# Mutating an antibody Fv against the chaperone Skp

The target is Skp from Bacteroidota, a bacterial molecular chaperone, and the sequence may cover just one domain. The site is a helical surface mixing charged and hydrophobic side chains.

Target: MKKLKTLLLIAVVTLGFNTIQAQSKVAHIDTQALIEAMPETKAMNAELEKLGKTYDDEIKAADAALKAKLQKYEQEFSAQTEEENKRRGAEVQLEEQKLYAAAQGAQQDLNKQRNEKLAPIVEKAQKAIKAVADAQGIQYVLDRSALIVAEGTDLLPAVKANLGIQ

Starting Fv: VH: EVQLQQSGTVLARPGASVKMSCEASGYDFTKYDMHWLKKRPGQGLEWIGTIDPENGDTSYNQRFKGKAKLTAVTSTSTAYMELSSLTNEDSAVYYCTRGRNAEFSKWSLAYWGQGTTLTVSS VL: DIQMTQTTSSLSASLGDRVTISCRASQDIYDKLTWYQQKPDGTVKLLIYYASLLQSGVPSRFSGSGSGTDYSLTISNLEQEDVANYFCQQYLSNTLTFGGGTKLEIK

Structure prediction before any mutation:
Amino acid sequence: MKKLKTLLLIAVVTLGFNTIQAQSKVAHIDTQALIEAMPETKAMNAELEKLGKTYDDEIKAADAALKAKLQKYEQEFSAQTEEENKRRGAEVQLEEQKLYAAAQGAQQDLNKQRNEKLAPIVEKAQKAIKAVADAQGIQYVLDRSALIVAEGTDLLPAVKANLGIQ
Amino acid sequence: EVQLQQSGTVLARPGASVKMSCEASGYDFTKYDMHWLKKRPGQGLEWIGTIDPENGDTSYNQRFKGKAKLTAVTSTSTAYMELSSLTNEDSAVYYCTRGRNAEFSKWSLAYWGQGTTLTVSS
Amino acid sequence: DIQMTQTTSSLSASLGDRVTISCRASQDIYDKLTWYQQKPDGTVKLLIYYASLLQSGVPSRFSGSGSGTDYSLTISNLEQEDVANYFCQQYLSNTLTFGGGTKLEIK
């Protein structure tokens, strides 16, 4: 009876101790803040800003030219034949369609390039988060945006240091 | 001078039909589309439909198909809108309008009738 | 349908002021936007077409600007005759839609 009670007590303590030590550590990080702070993100934003301005300047110039043409054709409407006014109407409509396609294509290209350039940046950020989490014995890292309360360990400073950023 | 003169105020009962008119002057009626709009108190304007007076072709806002019927009579330069199966929801001011130009800016509505008020009450 | 939103339903300003009235579309409308003025007597006047082009006979103190989904009507040097309801309209789609309007009053 004493030996059985002693063995049960040792087993309970051993199981309880192992369960306590096996508990997972959890931290959080503002992933968006991390990515926005990375030099690669800043370089990407600068490059896309230049491309966006080039598209904007071209589209703005074409829009101004089309608007000027429309006003000229309207001023001349009563002095032109019905046939010529119909041809001019079709011309303006076609140029409007081309302008809209160009604007839509520019936006699609900017989005595509952003997604392509952002993917390796996100991968680098995820690797840095994992490296820091491993070094601190942390098994789960939650995005700050998913948390109502985040009073636990914040990995952002350590991950920024790992990547060499302030 | 482009003018669109609409018919007078209409009082109607639920379930009835009404036909209102828009008489155009000062331009070639057959060369410009005519648009019809609905304005209810406290709400924005709604586009009902458009008619080409030359050939009678129409296009309608899906919400007004079966409710509104647009016609035009070129000999009198008059467009008509008939509203059927009237309900309280049809109580509104109705406008006829014409675009800025026959070939450009057709959907920028430069000329407006004075409006026809329809009241549907039991 | 493309929804047109004017979040400001009424606006008060003083004579001589610069006033800006906003209109937002639920999608890009590619400058296919018209601004209208409806006076208290019910008469409607087209002010601006193609987002920025001034209608003939409209005073130059009216101007239109914006692109994409966000558009504005600006009235510089506000005058008593400018007391009216101002509303926007898109014509990109086959179904024309209108903003709810912004009533402009003089203090």

All structures here are models, and all binding effects are computed from them rather than measured. H: and L: mark the binder's heavy and light chains, each numbered sequentially, and unprefixed residues belong to the target. Each design is built on and compared with the incumbent, the best so far.

## CDR-H3 and CDR-L2

Against Skp, H:F104L/L:L53V makes for a worse predicted binder. Initially, H:F104 nestles among L70, Y73, E74, F77, R88 and G89, while L:L53 rests on K67 and Q71. Both replacements are smaller and may fill less space, but the mutant cannot be placed reliably enough to tell.

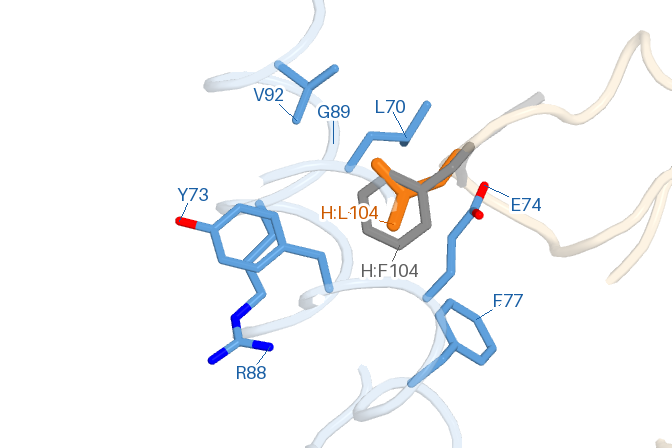
H:F104L near L70, Y73 and F77, with the old side chain gray, the new one orange and target residues blue. Throughout, dashed lines are the polar contacts of just the one model drawn; the description keeps to bonds found in a majority of the models.

H:N101E/L:L53V is classed as reducing predicted affinity. H:N101 lay against F77, and neither new side chain holds a consistent contact. The pose shifts, pairing H:E54 with K86 but separating L:Y30 from Y100 and L:K32 from E96, so the cause is hard to localize.

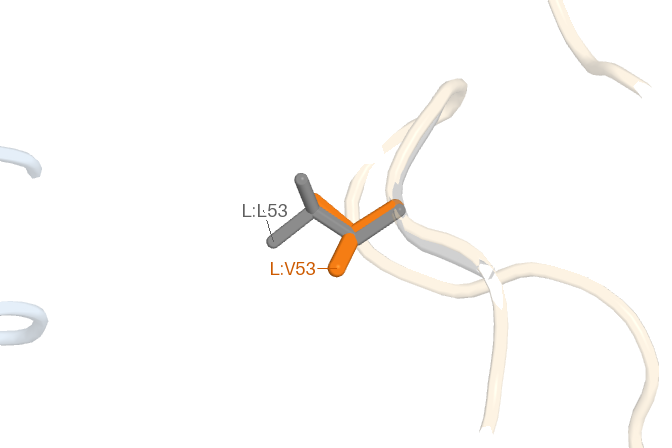
L:L53V, with the old binder overlaid on the new pose and no target residue close enough to draw.

Think of H:E103T/H:F104V/L:Y30R as a predicted downgrade. H:T103 hydrogen-bonds to the N85 backbone but lacks the glutamate's F77 contact, and L:R30 adds a salt bridge to E96. H:V104 only grazes L70, R88 and G89, suggesting that the new polar contacts cannot repay the lost ring.

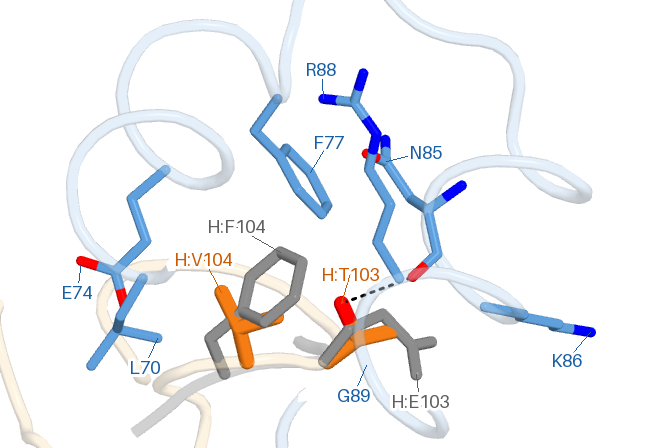
H:F104V and H:E103T near L70, F77, N85 and K86.

H:E103P/L:Y50F/L:L53I makes for a far worse binder in the prediction. The original residues touch F77, N85 and K86 (H:E103), K67 and L70 (L:Y50), and K67 and Q71 (L:L53). Proline could distort CDR-H3, but with no trustworthy pose, contacts cannot explain the drop.

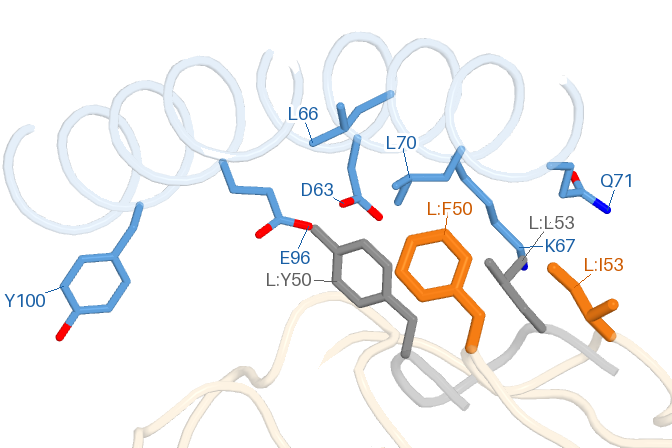
L:Y50F and L:L53I near K67, L70 and Q71.

L:S52D/L:L92F falls in the affinity-enhancing class, as modelled. Aspartate turns a hydrogen bond with K67 into a salt bridge, and L:F92 reaches Y100, where leucine had no stable contact. L:Y50 also gains a backbone hydrogen bond with K67. Charge pairing and aromatic packing may both help, and the two mutations carry forward in the new incumbent.

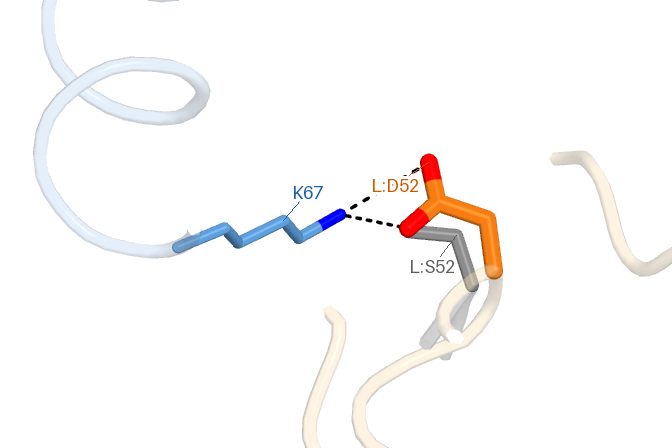
L:S52D beside K67.

Consider H:Y32F/H:F104Y/L:D52P a downgrade to predicted binding. H:Y104 keeps the ring's contacts, which in the incumbent include V92, and hydrogen-bonds to the Y73 backbone. H:F32 loses a faint F77 contact. L:P52 still touches K67, but the salt bridge and the L:Y50 backbone bond are gone, so the loss may lie there.

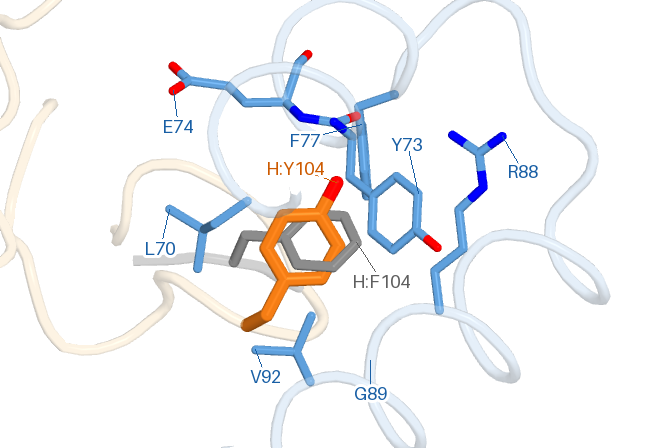
H:F104Y among L70, Y73, F77 and V92.

With H:Y32L/H:F104D/L:L53I, the expected result is a worse binder. L:I53 preserves leucine's contacts, while H:L32 lets go of F77. H:D104 retains only L70 and puts negative charge near E74, a plausible mismatch in this greasy pocket. The links from H:K31 to E82 and H:S105 to E74 also disappear.

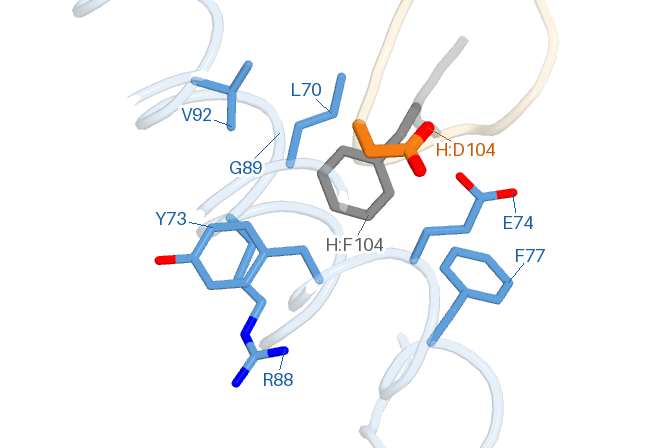
H:F104D near L70, E74 and F77.

## Around E74 and the light-chain contacts

H:S105P/L:F92L rates as sharply affinity-reducing in the prediction. Proline cannot donate serine's hydrogen bond to E74 and restricts the loop backbone. The restored L:L92 still touches Y100, but L:K32 loses E96. Either mutation could contribute.

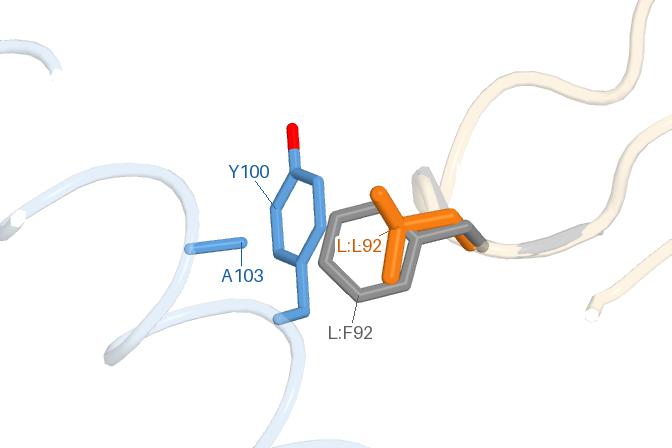
L:F92L near Y100 and A103, with the old binder overlaid on the new pose.

Think of H:S105N/L:Y50F as roughly neutral for predicted binding. Asparagine maintains the hydrogen bond to E74, and L:F50 keeps both the K67 backbone bond and the packing against K67 and L70. The tyrosine hydroxyl seems dispensable in this background. The incumbent stays.

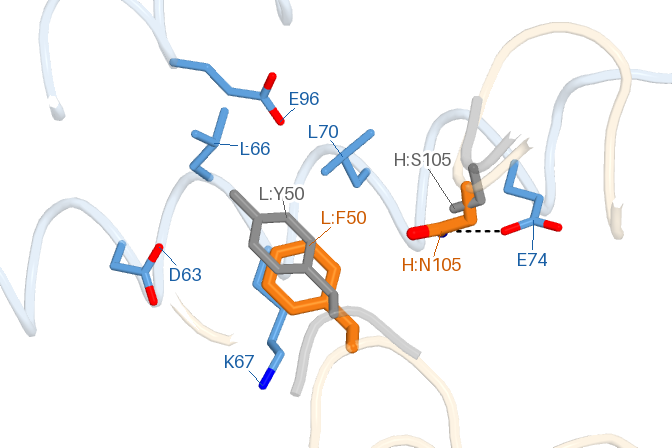
L:Y50F and H:S105N near K67, L70 and E74.

H:E103Q/H:S105T leaves the modelled binder about unchanged, and neither mutation is kept. Glutamine covers F77, N85 and K86 as glutamate did, so that charge appears unnecessary. Threonine still donates to E74 and adds packing against it and L70, without evident benefit.

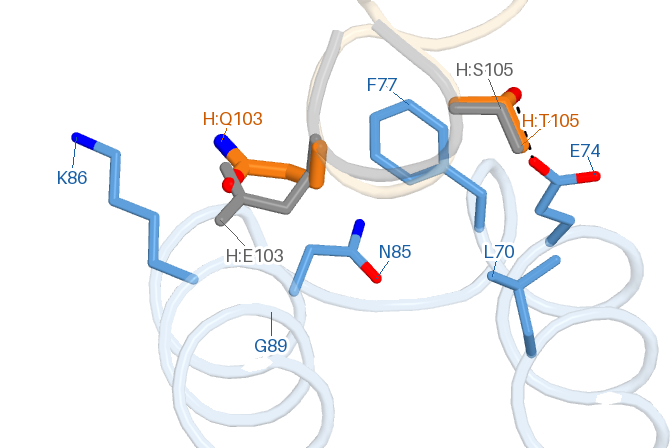
H:E103Q and H:S105T near E74, F77, N85 and K86.

The computed classification for H:R100K/H:N101Q/L:K32Q is affinity-enhancing. Lysine preserves arginine's salt bridge to E74, H:Q101 only brushes F77, and L:Q32 trades the E96 salt bridge for light contact with D63, L66 and L99. The gain is not obvious from those contacts, but L:Y49 now leans on E74 and L:Y50 on D63, hinting at better light-chain seating. All three mutations join the incumbent.

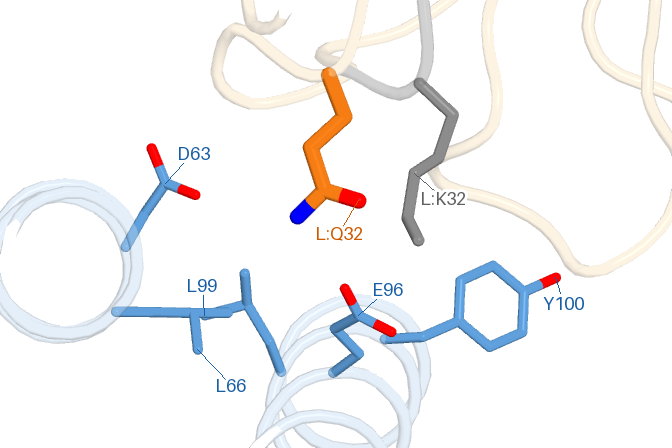
L:K32Q near D63, L66, E96 and L99.

## From E82 across to D56 and Y100

Read H:K31D/H:E103Y/L:F92L as a predicted downgrade. H:D31 replaces a salt bridge to E82 with like-charge proximity, although H:Y103 hydrogen-bonds to that glutamate. The incumbent's L:F92 spans L99, Y100 and A103, whereas leucine reaches only Y100. L:Y30 also loses a hydrogen bond to D56. Repulsion and reduced packing are both plausible costs.

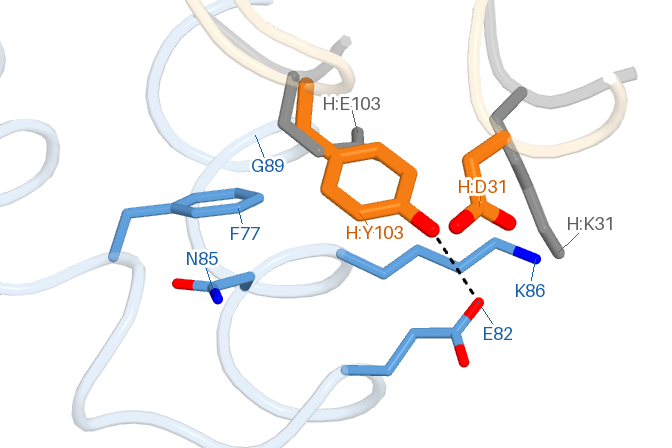
H:E103Y and H:K31D near E82, N85 and K86.

Against this target, H:F104P/L:Y30F makes for a far worse predicted binder. H:P104 holds just L70 and V92 from the ring's pocket. L:Y30 bonded to D56 and lay along I59, K60 and D63, but phenylalanine, lacking the hydroxyl, touches I59 and A103. Both ends of the interface seem to loosen.

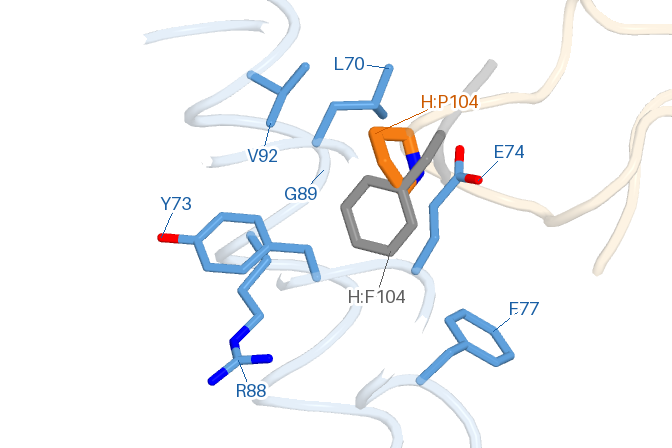
H:F104P near L70, Y73, F77 and V92.

H:E54Q/H:S105R/L:L53Q belongs in the affinity-reducing class by prediction. H:Q54 gives up the incumbent's salt bridge to K86, and L:Q53 only skims K67 and Q71. H:R105 forms a salt bridge with E74, but L:Y49 loses its hold there, perhaps crowded out by the longer side chain.

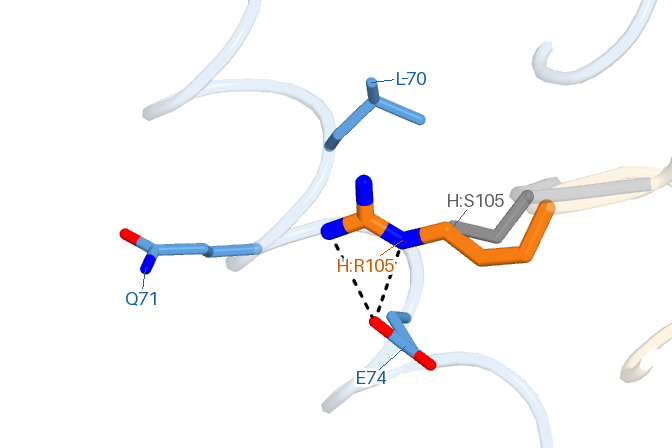
H:S105R near L70, Q71 and E74.

Think of H:Q101K/L:Y49V/L:F92I as a large predicted downgrade. H:K101 meets F77 more fully than glutamine did. However, valine at framework position L:49 cannot reproduce tyrosine's hydrogen bond and packing with E74, and L:I92 keeps only Y100. Losing both rings probably matters, and L:Y30 parts from D56 too.

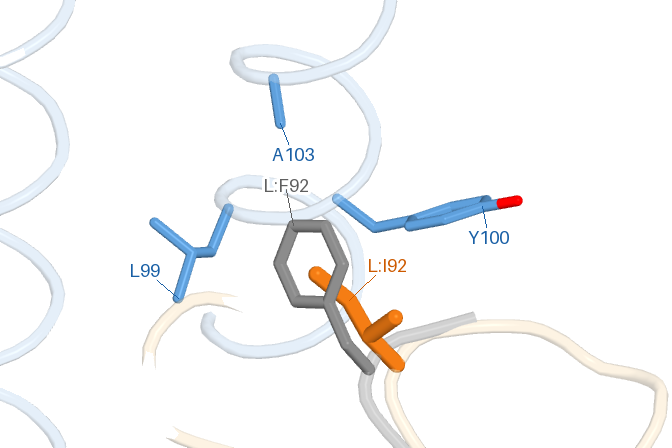
L:F92I near L99, Y100 and A103.

L:Y30F/L:S93F gives a worse binder in the model. L:F93 touches Y100, as serine already did, while L:F30 leaves the D56 patch for L99, Y100 and A103. L:Y50 loses its D63 packing and K67 backbone bond. The L:Y30 hydroxyl may help hold the light chain in position.

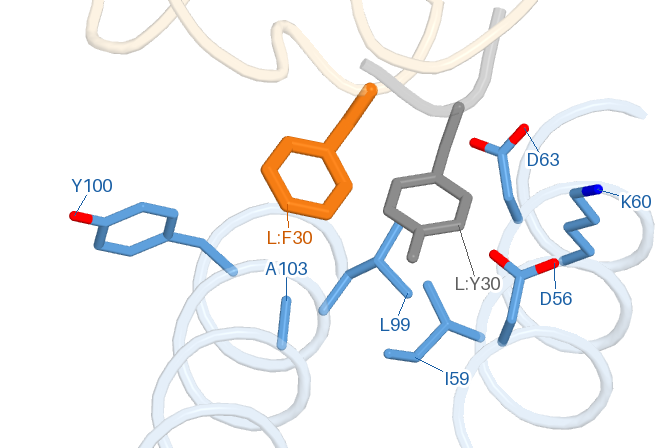
L:Y30F near D56, I59, Y100 and A103.

H:E103Q/H:F104K/L:F92Y is classed as strongly reducing predicted affinity. H:K104 abandons the pocket and merely grazes Q93, H:Q103 slides from N85 and K86 to G89 and A90, and H:S105 loses E74. L:Y92 contacts only Y100. Since H:E103Q appeared in a neutral design earlier, the lysine is the likelier cause, though L:Y92 may share it.

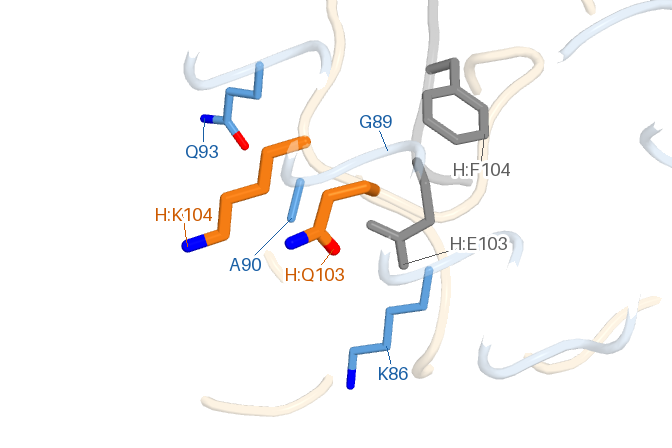
H:F104K and H:E103Q near K86, G89, A90 and Q93, with the old binder overlaid on the new pose.

## The whole interface

The best design carries H:R100K/H:N101Q/L:K32Q/L:S52D/L:L92F. It is predicted to bind far better than the starting Fv, with moderate confidence in its interface.

Final Fv: VH: EVQLQQSGTVLARPGASVKMSCEASGYDFTKYDMHWLKKRPGQGLEWIGTIDPENGDTSYNQRFKGKAKLTAVTSTSTAYMELSSLTNEDSAVYYCTRGKQAEFSKWSLAYWGQGTTLTVSS VL: DIQMTQTTSSLSASLGDRVTISCRASQDIYDQLTWYQQKPDGTVKLLIYYADLLQSGVPSRFSGSGSGTDYSLTISNLEQEDVANYFCQQYFSNTLTFGGGTKLEIK

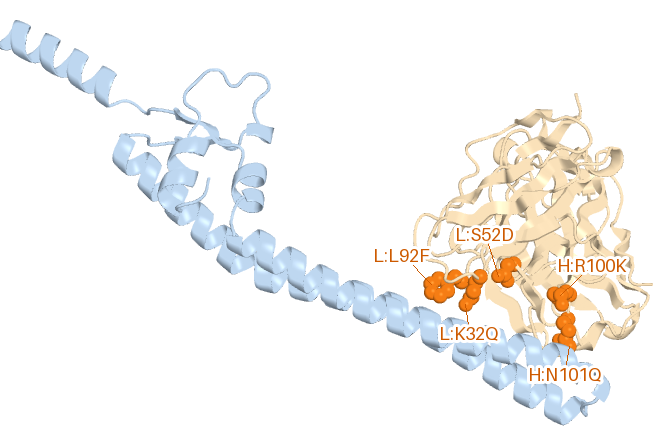
The final complex, with the target pale blue, the binder pale orange and side chains that differ from the start as orange spheres.

Every design changes several residues, so preferences at single positions are inferences. The predictions favor phenylalanine at H:104, filling the pocket around L70, Y73, F77 and V92. Tyrosine keeps those contacts, though its design fares worse. They also favor phenylalanine at L:92 across L99, Y100 and A103, tyrosine at L:30 for D56, and a ring at L:50 against K67 and L70.

Around E74, the models prefer a positive charge at H:100, a compact hydrogen-bond donor at H:105 and tyrosine at L:49. Complementary charges complete the interface: H:K31 for E82, H:E54 for K86 and L:D52 for K67. Neutral glutamine appears to suit L:32.

The predictions disfavor small or charged residues at H:104, proline at H:103 through H:105, an acid facing E82, and giving up the L:Y30 hydroxyl. New polar contacts do not appear to make up for lost aromatic packing.